# Designing a minibinder against a bacterial HPt domain-containing protein

The target is a bacterial HPt domain-containing protein: MITVDKLNTFGANTAEGLARCFGNEALYLKLVATIPGEGNFDKLKDSIAAKDKKNAFEAAHALKGVLGNLSLTPIYTPVAEITELLRSETDMDYKSLLGTILEKKDELSRLCAD

The starting minibinder is: MQKSVKVSSDDGFWGLLVQVSENGIKIMPFIQEDENDTPVYEEYVEEMKELVKEEAKKKKIKDFVDWIKKDLKEEFPNIRILELD

This is the structural model for those sequences.
């Protein structure tokens, strides 16, 4: 079961995230537990593989929104970075940055699984 | 009885976290700031917050949650509703 202590060790700003959830720990943890199943992680991966920068941007931008509102900094930071690179359609290899994003998401998934 | 509902835009950047109980309603608007997006989000969030606040005064908890799930989307079609409890 995911806990605030495990999220702090993961690097989340749980004080900020809890404040956005009325200080309600159970509510915050329930919202955090929905993130590993967020479909935009797969959309981001698939769009990058297809070299579709516009769809990749849309997926990254949506992830940035939900991650920022839960203060999930370890995933938010690389997602915010890839969002801006995709917004400007920067010609680069996105695989390393995508790998970082997915690794952090998988780490959160393991914490939620218990 | 307490009911919690997250109302969010399709892109996740704005919405309301709503908690209603016998003791009243709590609404936490959220807007994830993005310096490259327009400020339209503030207007949408404020309009939705005021509508939700007014409807919460008129309705029992069950009717209010049903209203959010069924009718709010008619006013704000690009939202997603997540019932949390």
């Amino acid at each position: 079961m995911i806990t605030v202590d495990k999220l702090n060790t993961f690097g989340a700003n749980t004080a900020e995230g809890l404040a956005r959830c009325f200080g309600n720990e159970a509510l915050y943890l329930k919202l955090v537990a929905t993130i590993p199943g967020e479909g935009n992680f797969d959309k981001l991966k698939d769009s990058i593989a297809a070299k579709d920068k516009k769809n990749a941007f849309e997926a990254a931008h949506a992830l940035k929104g939900v991650l920022g509102n839960l203060s999930l900094t370890p995933i938010y930071t690389p997602v915010a970075e890839i969002t801006e690179l995709l917004r400007s359609e920067t010609d680069m290899d996105y695989k390393s940055l995508l790998g970082t994003i997915l690794e952090k998401k998988d780490e959160l998934s393991r914490l939620c699984a218990d | 009885m307490q009911k919690s509902v997250k109302v969010s835009s399709d892109d996740g950047f704005w919405g309301l976290l709503v908690q209603v109980s016998e003791n009243g309603i709590k609404i936490m608007p959220f807007i994830q700031e993005d310096e490259n997006d327009t400020p339209v989000y503030e207007e949408y969030v404020e309009e939705m917050k005021e509508l939700v606040k007014e409807e919460a005064k008129k309705k029992k908890i069950k009717d209010f949650v049903d209203w959010i799930k069924k009718d709010l989307k008619e006013e704000f079609p690009n939202i997603r509703i997540l019932e949390l409890d």

All structures and outcomes here are computed rather than measured, so every statement about binding is a prediction from a modelled interface.

## The binder's loops and second strand

The first design makes Gly12→Met + Asp34→Glu in the binder's loops. Gly12's backbone hydrogen-bonds to the target's Asn69. Asp34 hydrogen-bonds to the target's His61, forms salt bridges with Lys64 and Arg87, and lies near the like-charged Glu84. True or false: the pair would boost predicted affinity?

Result: False; predicted affinity falls far below that of the start, which remains the running best. The binder has no reliable placement. Methionine restricts a flexible backbone and glutamate moves a charge outward, so either could be responsible.

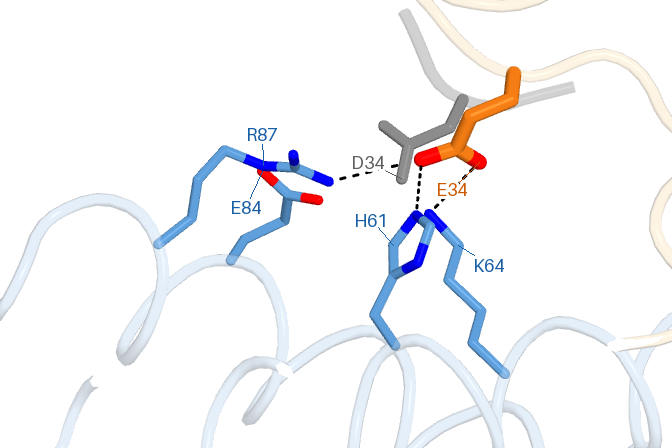
Asp34→Glu near the target's His61, Lys64, Glu84 and Arg87, with the old side chain gray, the new one orange and target residues blue. Only one of the repeated predictions is pictured each time, with dashes for its possible hydrogen bonds; some don't hold up in repeat predictions, and the text doesn't count them.

Next comes Asp11→Lys + Leu17→Arg. Loop residue Asp11 only grazes the target's His61 and Ala62, while Leu17, on the second strand, nestles against its Cys21, Phe22, Leu27 and Leu31. Does the pair damage modelled binding?

Result: It does; modelled binding suffers badly, and no dependable pose emerges. Putting arginine's charge into a hydrophobic patch is a plausible cause, though the charge reversal at position 11 may contribute.

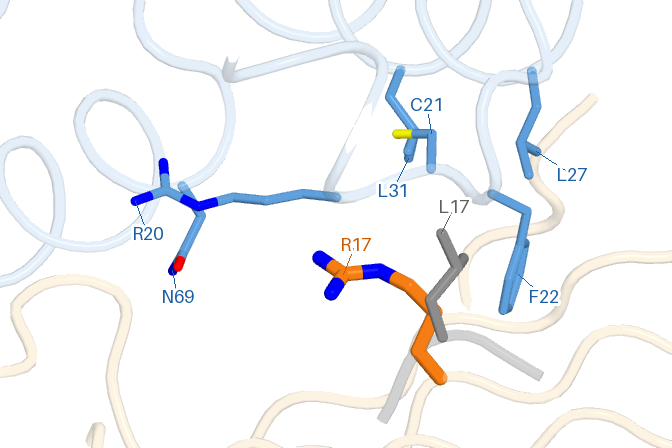
Leu17→Arg, overlaid on the earlier design's pose, with the target's Cys21, Phe22, Leu27 and Leu31.

The binder's Phe13, in a loop, rests against the target's His61, Lys64 and Gly65. Is there any predicted binding benefit from Phe13→Asn?

Result: Yes, a large predicted benefit, and this design becomes the running best. Asn13 only brushes the target's His61, but the binder's Gln32 and Glu35 now reach that histidine, Glu35 with a hydrogen bond. Gln32 gives up the target's Gly68. Removing the bulky ring may let the loops settle better on this rather polar surface.

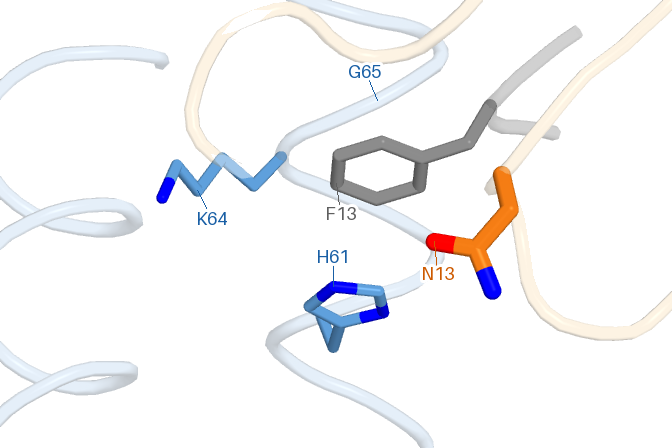
Phe13→Asn beside the target's His61, Lys64 and Gly65.

On the binder's second strand, Gln19 lies against the target's Phe22. True or false: Gln19→Leu would raise predicted affinity?

Result: False; predicted affinity drops sharply, so Gln19 stays. Leucine still meets Phe22, and the binder's Gln32 gains a hydrogen bond to the backbone of the target's Gly65. However, the binder's Glu35 loses the target's His61, and its Leu84 loses the target's Leu27. The branched side chain may shift how the whole binder sits.

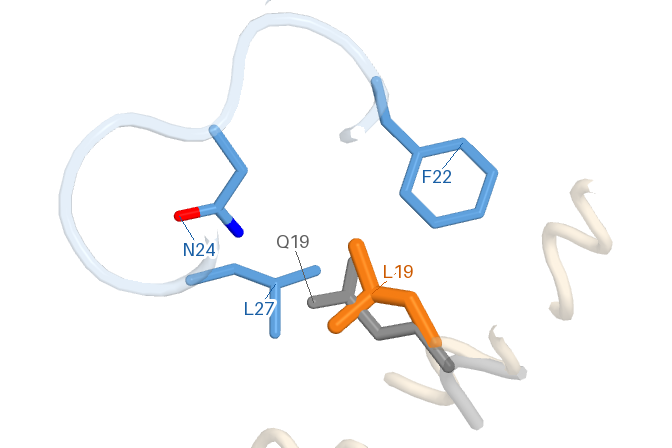
Gln19→Leu with the target's Phe22, Asn24 and Leu27.

## The strands facing the target's Phe22

Now consider Met28→Pro + Glu35→Gln. Met28, on the binder's third strand, leans on the target's Arg20 and Phe22, and loop residue Glu35 touches and hydrogen-bonds to the target's His61. Would you assess the pair as damaging to predicted binding?

Result: Yes; predicted binding suffers heavily, and the binder's position becomes uncertain. Proline lacks the backbone NH used in strand pairing and may distort the sheet, although the lost charge at position 35 could also matter.

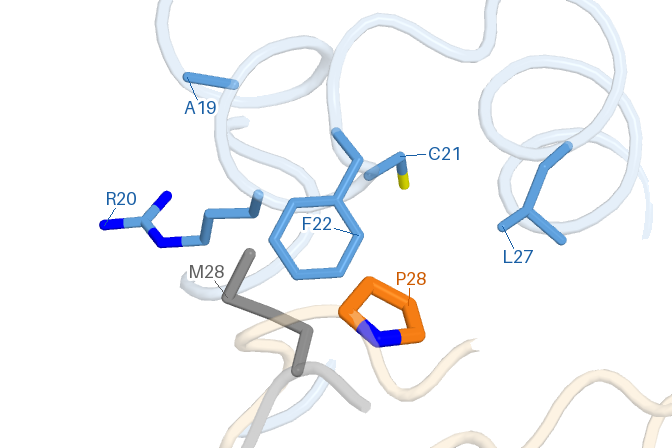
Met28→Pro near the target's Arg20, Cys21 and Phe22.

Lys26, on the same strand, also touches the target's Phe22. Does Lys26→Tyr bring any computed binding benefit?

Result: None. It is a severe predicted liability, with no trustworthy pose. Aromatic rings often pair well, but this spot may need lysine's slender, flexible chain or its charge.

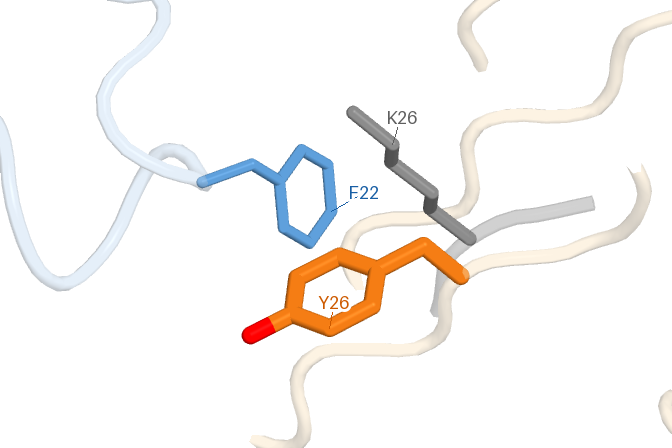
Lys26→Tyr next to the target's Phe22.

The next design is Met28→Phe + Arg80→Tyr. Met28 contacts the target's Arg20 and Phe22, while Arg80, on the binder's fourth strand, forms a salt bridge with the target's Glu38. True or false: these aromatic replacements would boost modelled affinity?

Result: False; modelled affinity goes far down, and the complex is no longer well defined. Tyrosine cannot keep the salt bridge, and phenylalanine is stiffer than methionine, but their effects cannot be separated here.

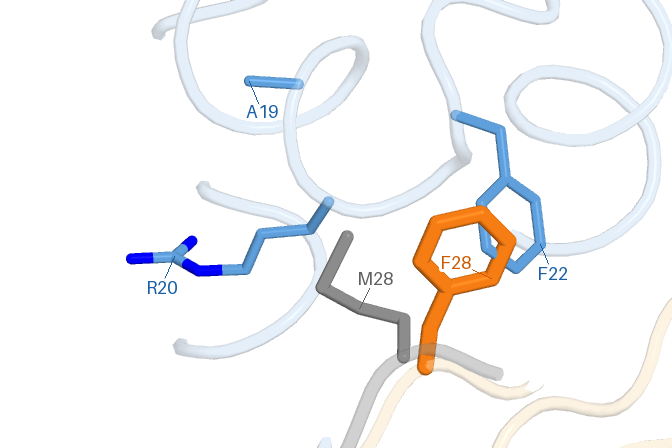
Met28→Phe, superimposed on the earlier design's pose, with the target's Ala19, Arg20 and Phe22.

Leu17→Phe + Met28→Leu keeps both binder positions hydrophobic. Leu17 sits against the target's Cys21, Phe22, Leu27 and Leu31, and Met28 against its Arg20 and Phe22. Does the pair harm predicted binding?

Result: It does, and greatly; the binder finds no convincing placement. Both replacements alter shape around the target's Phe22, which suggests that hydrophobicity alone is not enough there.

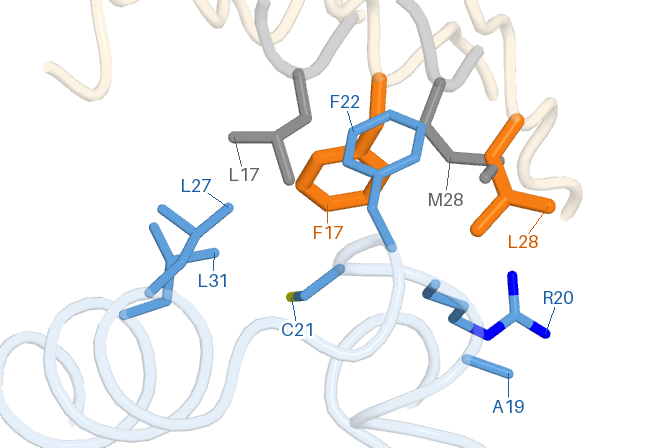
Leu17→Phe + Met28→Leu around the target's Arg20, Cys21, Phe22, Leu27 and Leu31.

## Around the target's Leu31 and Asn69

Near the binder's C-terminus, Leu84 touches the target's Leu27 and Leu31, and its backbone hydrogen-bonds to the target's Lys30. Is any binding benefit expected from Leu84→Tyr?

Result: None; it is a large predicted liability. Tyrosine keeps both leucine contacts but loses the hydrogen bond. The binder's Ser4 now touches the target's Leu27, and its Asn13 and Asp34 hydrogen-bond to the target's His61 in place of Glu35. The larger ring may nudge the binder into a poorer fit despite these new contacts.

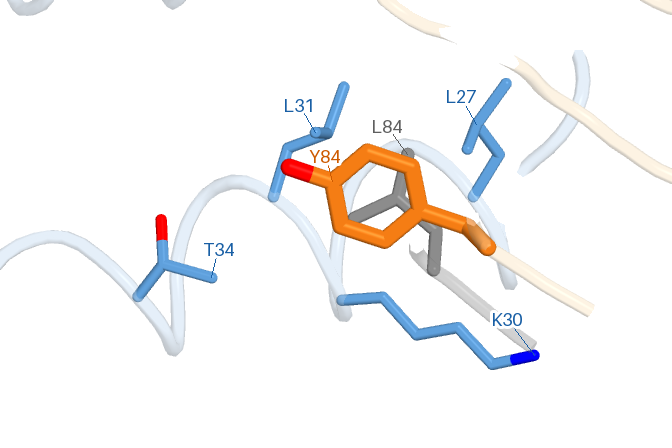
Leu84→Tyr with the target's Leu27, Lys30, Leu31 and Thr34.

Take Lys6→Leu + Ile27→Leu. Lys6, on the binder's first strand, lies along the target's Leu31, and Ile27, on the third, just skims the target's Phe22. True or false: the pair would strengthen predicted binding?

Result: False; predicted binding weakens greatly, with no reliable pose. One replacement removes a long, charged side chain and the other a strand-favoring one, and this design cannot tell which matters.

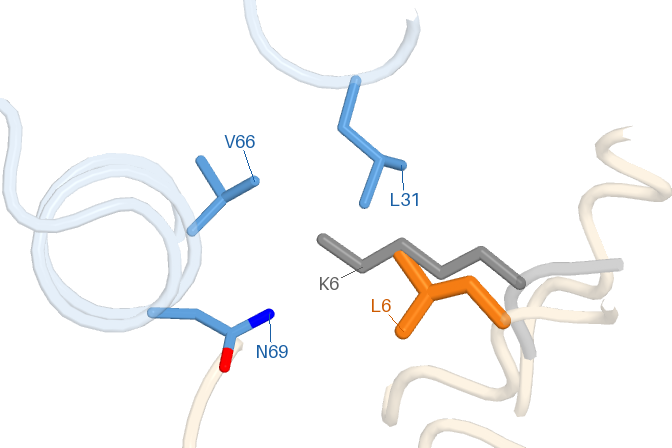
Lys6→Leu near the target's Leu31, Val66 and Asn69.

Ile27→Val + Phe30→Leu shrinks two residues on the binder's third strand. Ile27 has only a glancing contact with the target's Phe22, whereas Phe30 covers its Gly65 and Asn69. Do you judge this damaging to modelled binding?

Result: It is; modelled binding suffers badly and the docking is uncertain. Glycine leaves an open surface that a flat ring may cover better than leucine, though valine could also loosen the binder's own packing.

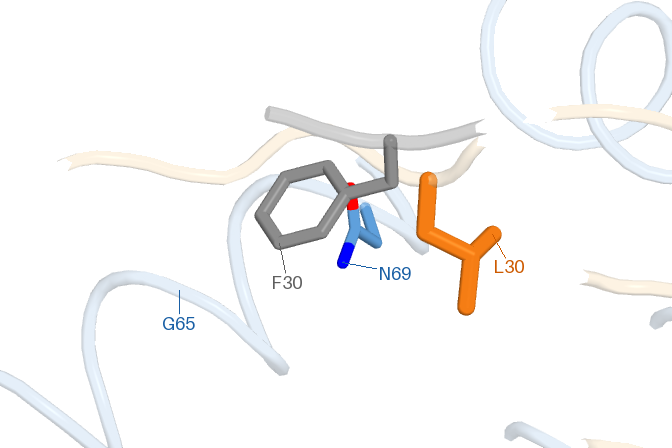
Phe30→Leu beside the target's Gly65 and Asn69.

## The sheet and its neighboring loop

In the running best, the backbone of the binder's Asp11 hydrogen-bonds to the target's His61, and Gln19 meets the target's Phe22. Is there any predicted benefit from Asp11→Leu + Gln19→Asp?

Result: None. The pair is a major predicted liability and yields no credible pose. Aspartate brings a short, charged side chain to an aromatic ring, and leucine may reshape the loop; either could hurt.

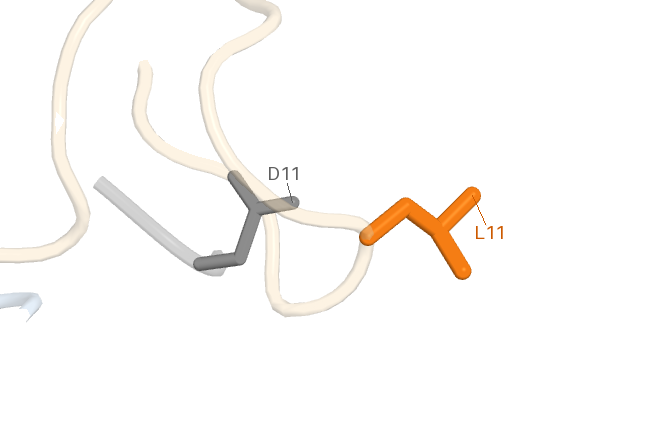
Asp11→Leu, overlaid on the earlier design's pose, with no target residue near enough to draw.

The binder's Met28, resting on the target's Arg20 and Phe22, is now replaced by itself. True or false: Met28→Tyr would boost computed affinity?

Result: False; computed affinity plunges, and the binder has no settled position. Tyrosine alone is enough to cause this. Together with the earlier designs that changed this position, it suggests that methionine's flexible, unbranched chain fits where stiffer shapes do not.

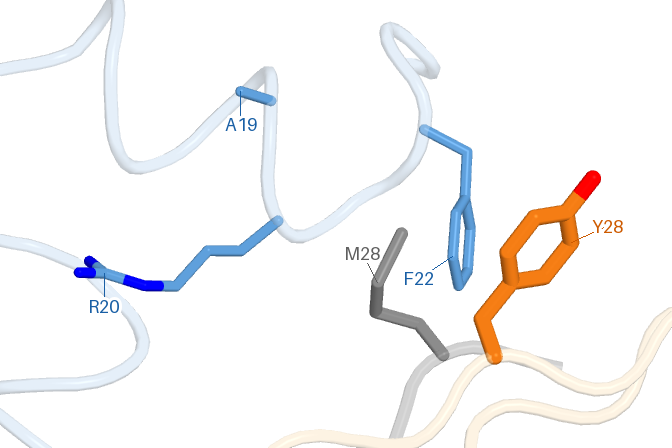
Met28→Tyr with the target's Ala19, Arg20 and Phe22.

Lys6→Leu returns without a partner, at the binder position that touches the target's Leu31. Does it damage predicted binding?

Result: It does; predicted binding suffers severely, again without a dependable pose. This replacement could account for the earlier loss with Ile27→Leu, whose own effect remains unknown. The position probably needs length or a charged tip as well as nonpolar contact.

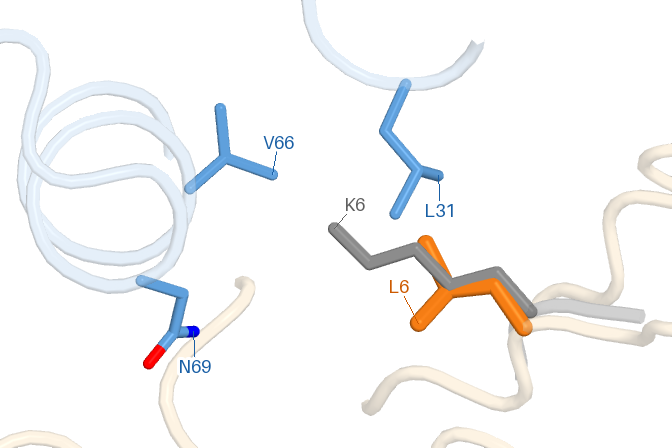
Lys6→Leu alone, with the target's Leu31, Val66 and Asn69.

Leu17→Phe is also tried alone, where the binder's leucine meets the target's Cys21, Phe22, Leu27 and Leu31. Is there any modelled binding benefit?

Result: None; it is a large predicted liability, and the placement is unreliable. The ring seems too bulky for this patch. The earlier loss alongside Met28→Leu therefore says little about leucine at position 28.

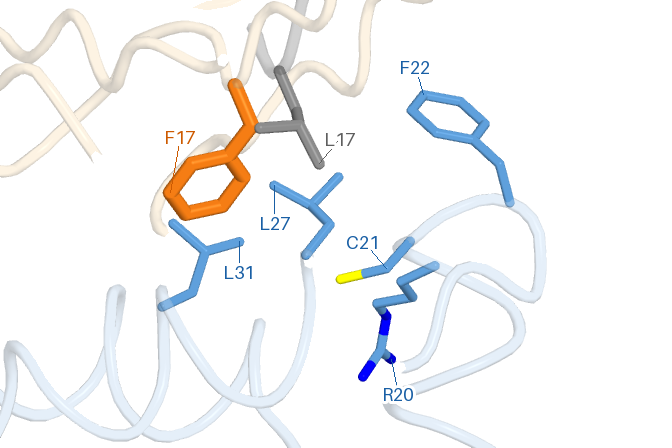
Leu17→Phe among the target's Cys21, Phe22, Leu27 and Leu31.

## From the target's Glu38 and Val66 across to Phe22

Gln2→Glu + Gly12→Gln changes two binder loop residues. Gln2 hardly reaches the target's Asn24, and Gly12 now only grazes the target's Ala62 and Gly65. True or false: the pair would boost predicted affinity?

Result: True; predicted affinity goes up, and both replacements join Asn13 in the running best. Glu2 remains marginal, while Gln12 hydrogen-bonds to the target's Glu38 and Asn40 and lies against its Ala62 and Val66. The binder's Lys6 gains a hydrogen bond to the target's Asn69, and Asn13 bonds to the target's His61 as Gln32 and Glu35 leave it.

Gln12 is the likelier contributor, though it is not tested alone. Its amide can make hydrogen bonds that the methionine tried earlier cannot.

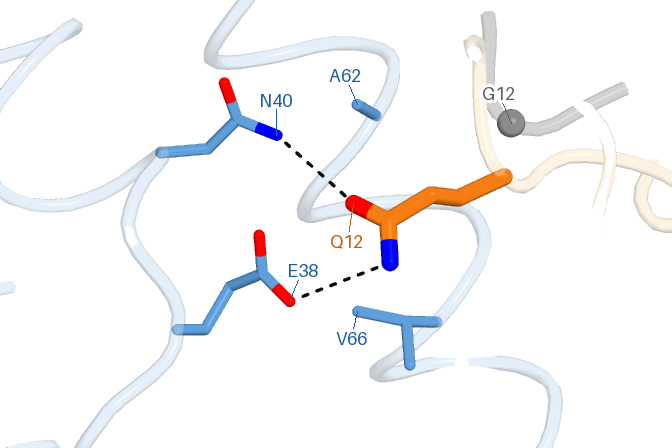
Gly12→Gln with the target's Glu38, Asn40, Ala62 and Val66.

Next is Lys6→Arg + Met28→Gln. The binder's Lys6 touches the target's Leu31 and hydrogen-bonds to its Asn69, while Met28 lies on its Arg20 and Phe22. Would you assess the pair as harmful to modelled binding?

Result: Yes; modelled binding suffers, and the running best stands. Arg6 keeps Leu31 but loses the bond to Asn69, and Gln28 keeps methionine's partners. The binder's Gln12 loses the target's Asn40 and Val66, while its Gln32 and Asp34 gain the target's His61 and Arg87, respectively. Glutamine may be flexible enough for position 28 but too polar, although arginine could share the blame.

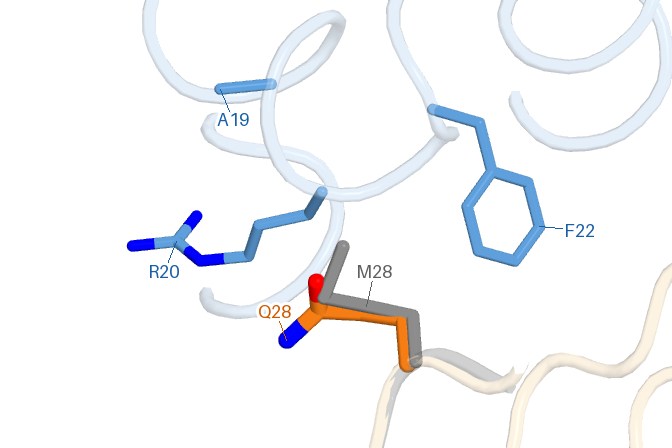
Met28→Gln near the target's Ala19, Arg20 and Phe22.

Another design combines Lys6→Arg + Glu47→Lys. Lys6 again starts against the target's Leu31 and Asn69, while Glu47, in the binder's first helix, has no lasting contact with the target. Is there any predicted binding benefit?

Result: Yes, a predicted benefit, and both replacements enter the running best. Arg6 keeps lysine's contacts, including the hydrogen bond, and Lys47 makes no steady ones. The binder's Gln32 regains the target's His61, but Asn13 loses its hydrogen bonds there and Gln12 loses its bond to the target's Asn40. These contacts do not explain the gain, and neither replacement can take sole credit. Arginine's acceptability here does point toward Met28→Gln as the previous design's problem.

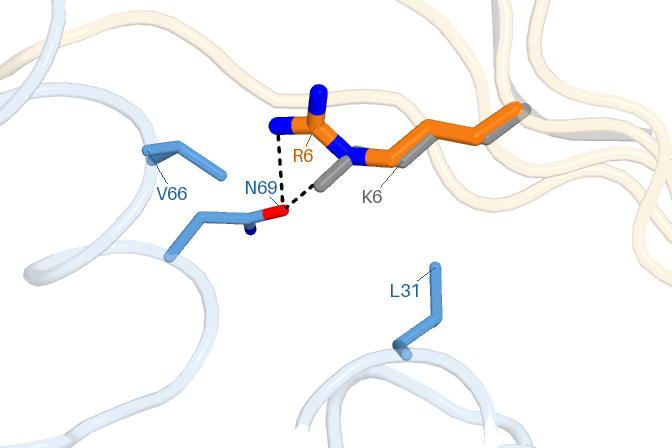
Lys6→Arg with the target's Leu31, Val66 and Asn69.

Leu17→Ile + Gln19→Leu alters the binder's second strand. Leu17 spans the target's Cys21, Phe22, Leu27 and Leu31, and Gln19 adjoins Phe22. True or false: the pair would raise predicted affinity?

Result: False; predicted affinity falls steeply. Both new residues touch only Phe22. The binder's Leu84 also loses the target's Leu27, and its Gln32 loses the target's His61. Isoleucine branches closer to the backbone and may not reach across the patch, but Gln19→Leu was already costly alone.

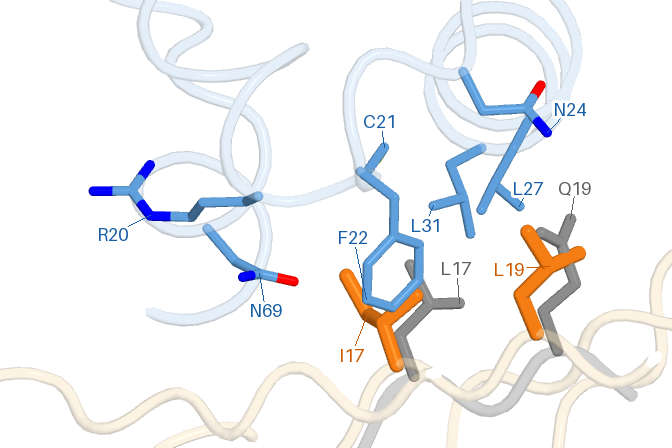
Leu17→Ile + Gln19→Leu with the target's Cys21, Phe22, Asn24, Leu27 and Leu31.

## What the target wants from a binder

The best design overall carries Gln2→Glu + Lys6→Arg + Gly12→Gln + Phe13→Asn + Glu47→Lys. Its modelled interface is confident, and its predicted binding is far better than that of the start.

Its sequence is: MEKSVRVSSDDQNWGLLVQVSENGIKIMPFIQEDENDTPVYEEYVEKMKELVKEEAKKKKIKDFVDWIKKDLKEEFPNIRILELD

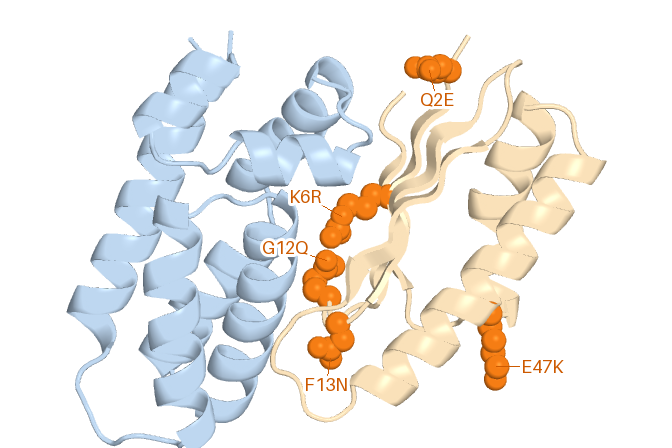
The final complex, with the target pale blue, the binder pale orange and side chains that differ from the start as orange spheres.

The predictions favor a closely matched fit over the target's Cys21, Phe22, Leu27 and Leu31. On the binder, that means leucine at 17 and 84, with the flexible chains of Gln19, Lys26 and Met28 around the target's Phe22. Position 6 suits a long, basic side chain that can touch the target's Leu31 and hydrogen-bond to its Asn69.

Along the target's helix from His61 to Asn69, the predictions favor a small polar residue at binder position 13 and probably glutamine at 12, against the target's Ala62, Gly65 and Val66. The binder's Phe30 and Gln32 also cover this helix. Its Leu82 rests on the target's Thr34, while Arg80 and Asp85 form salt bridges with the target's Glu38 and Lys30, respectively.

The clearest things to avoid, each a predicted liability on its own, are phenylalanine at binder positions 13 and 17, tyrosine at 26, 28 and 84, and leucine at 6 and 19. In these models, shape and well-placed polar groups serve the binder better than added bulk or hydrophobicity.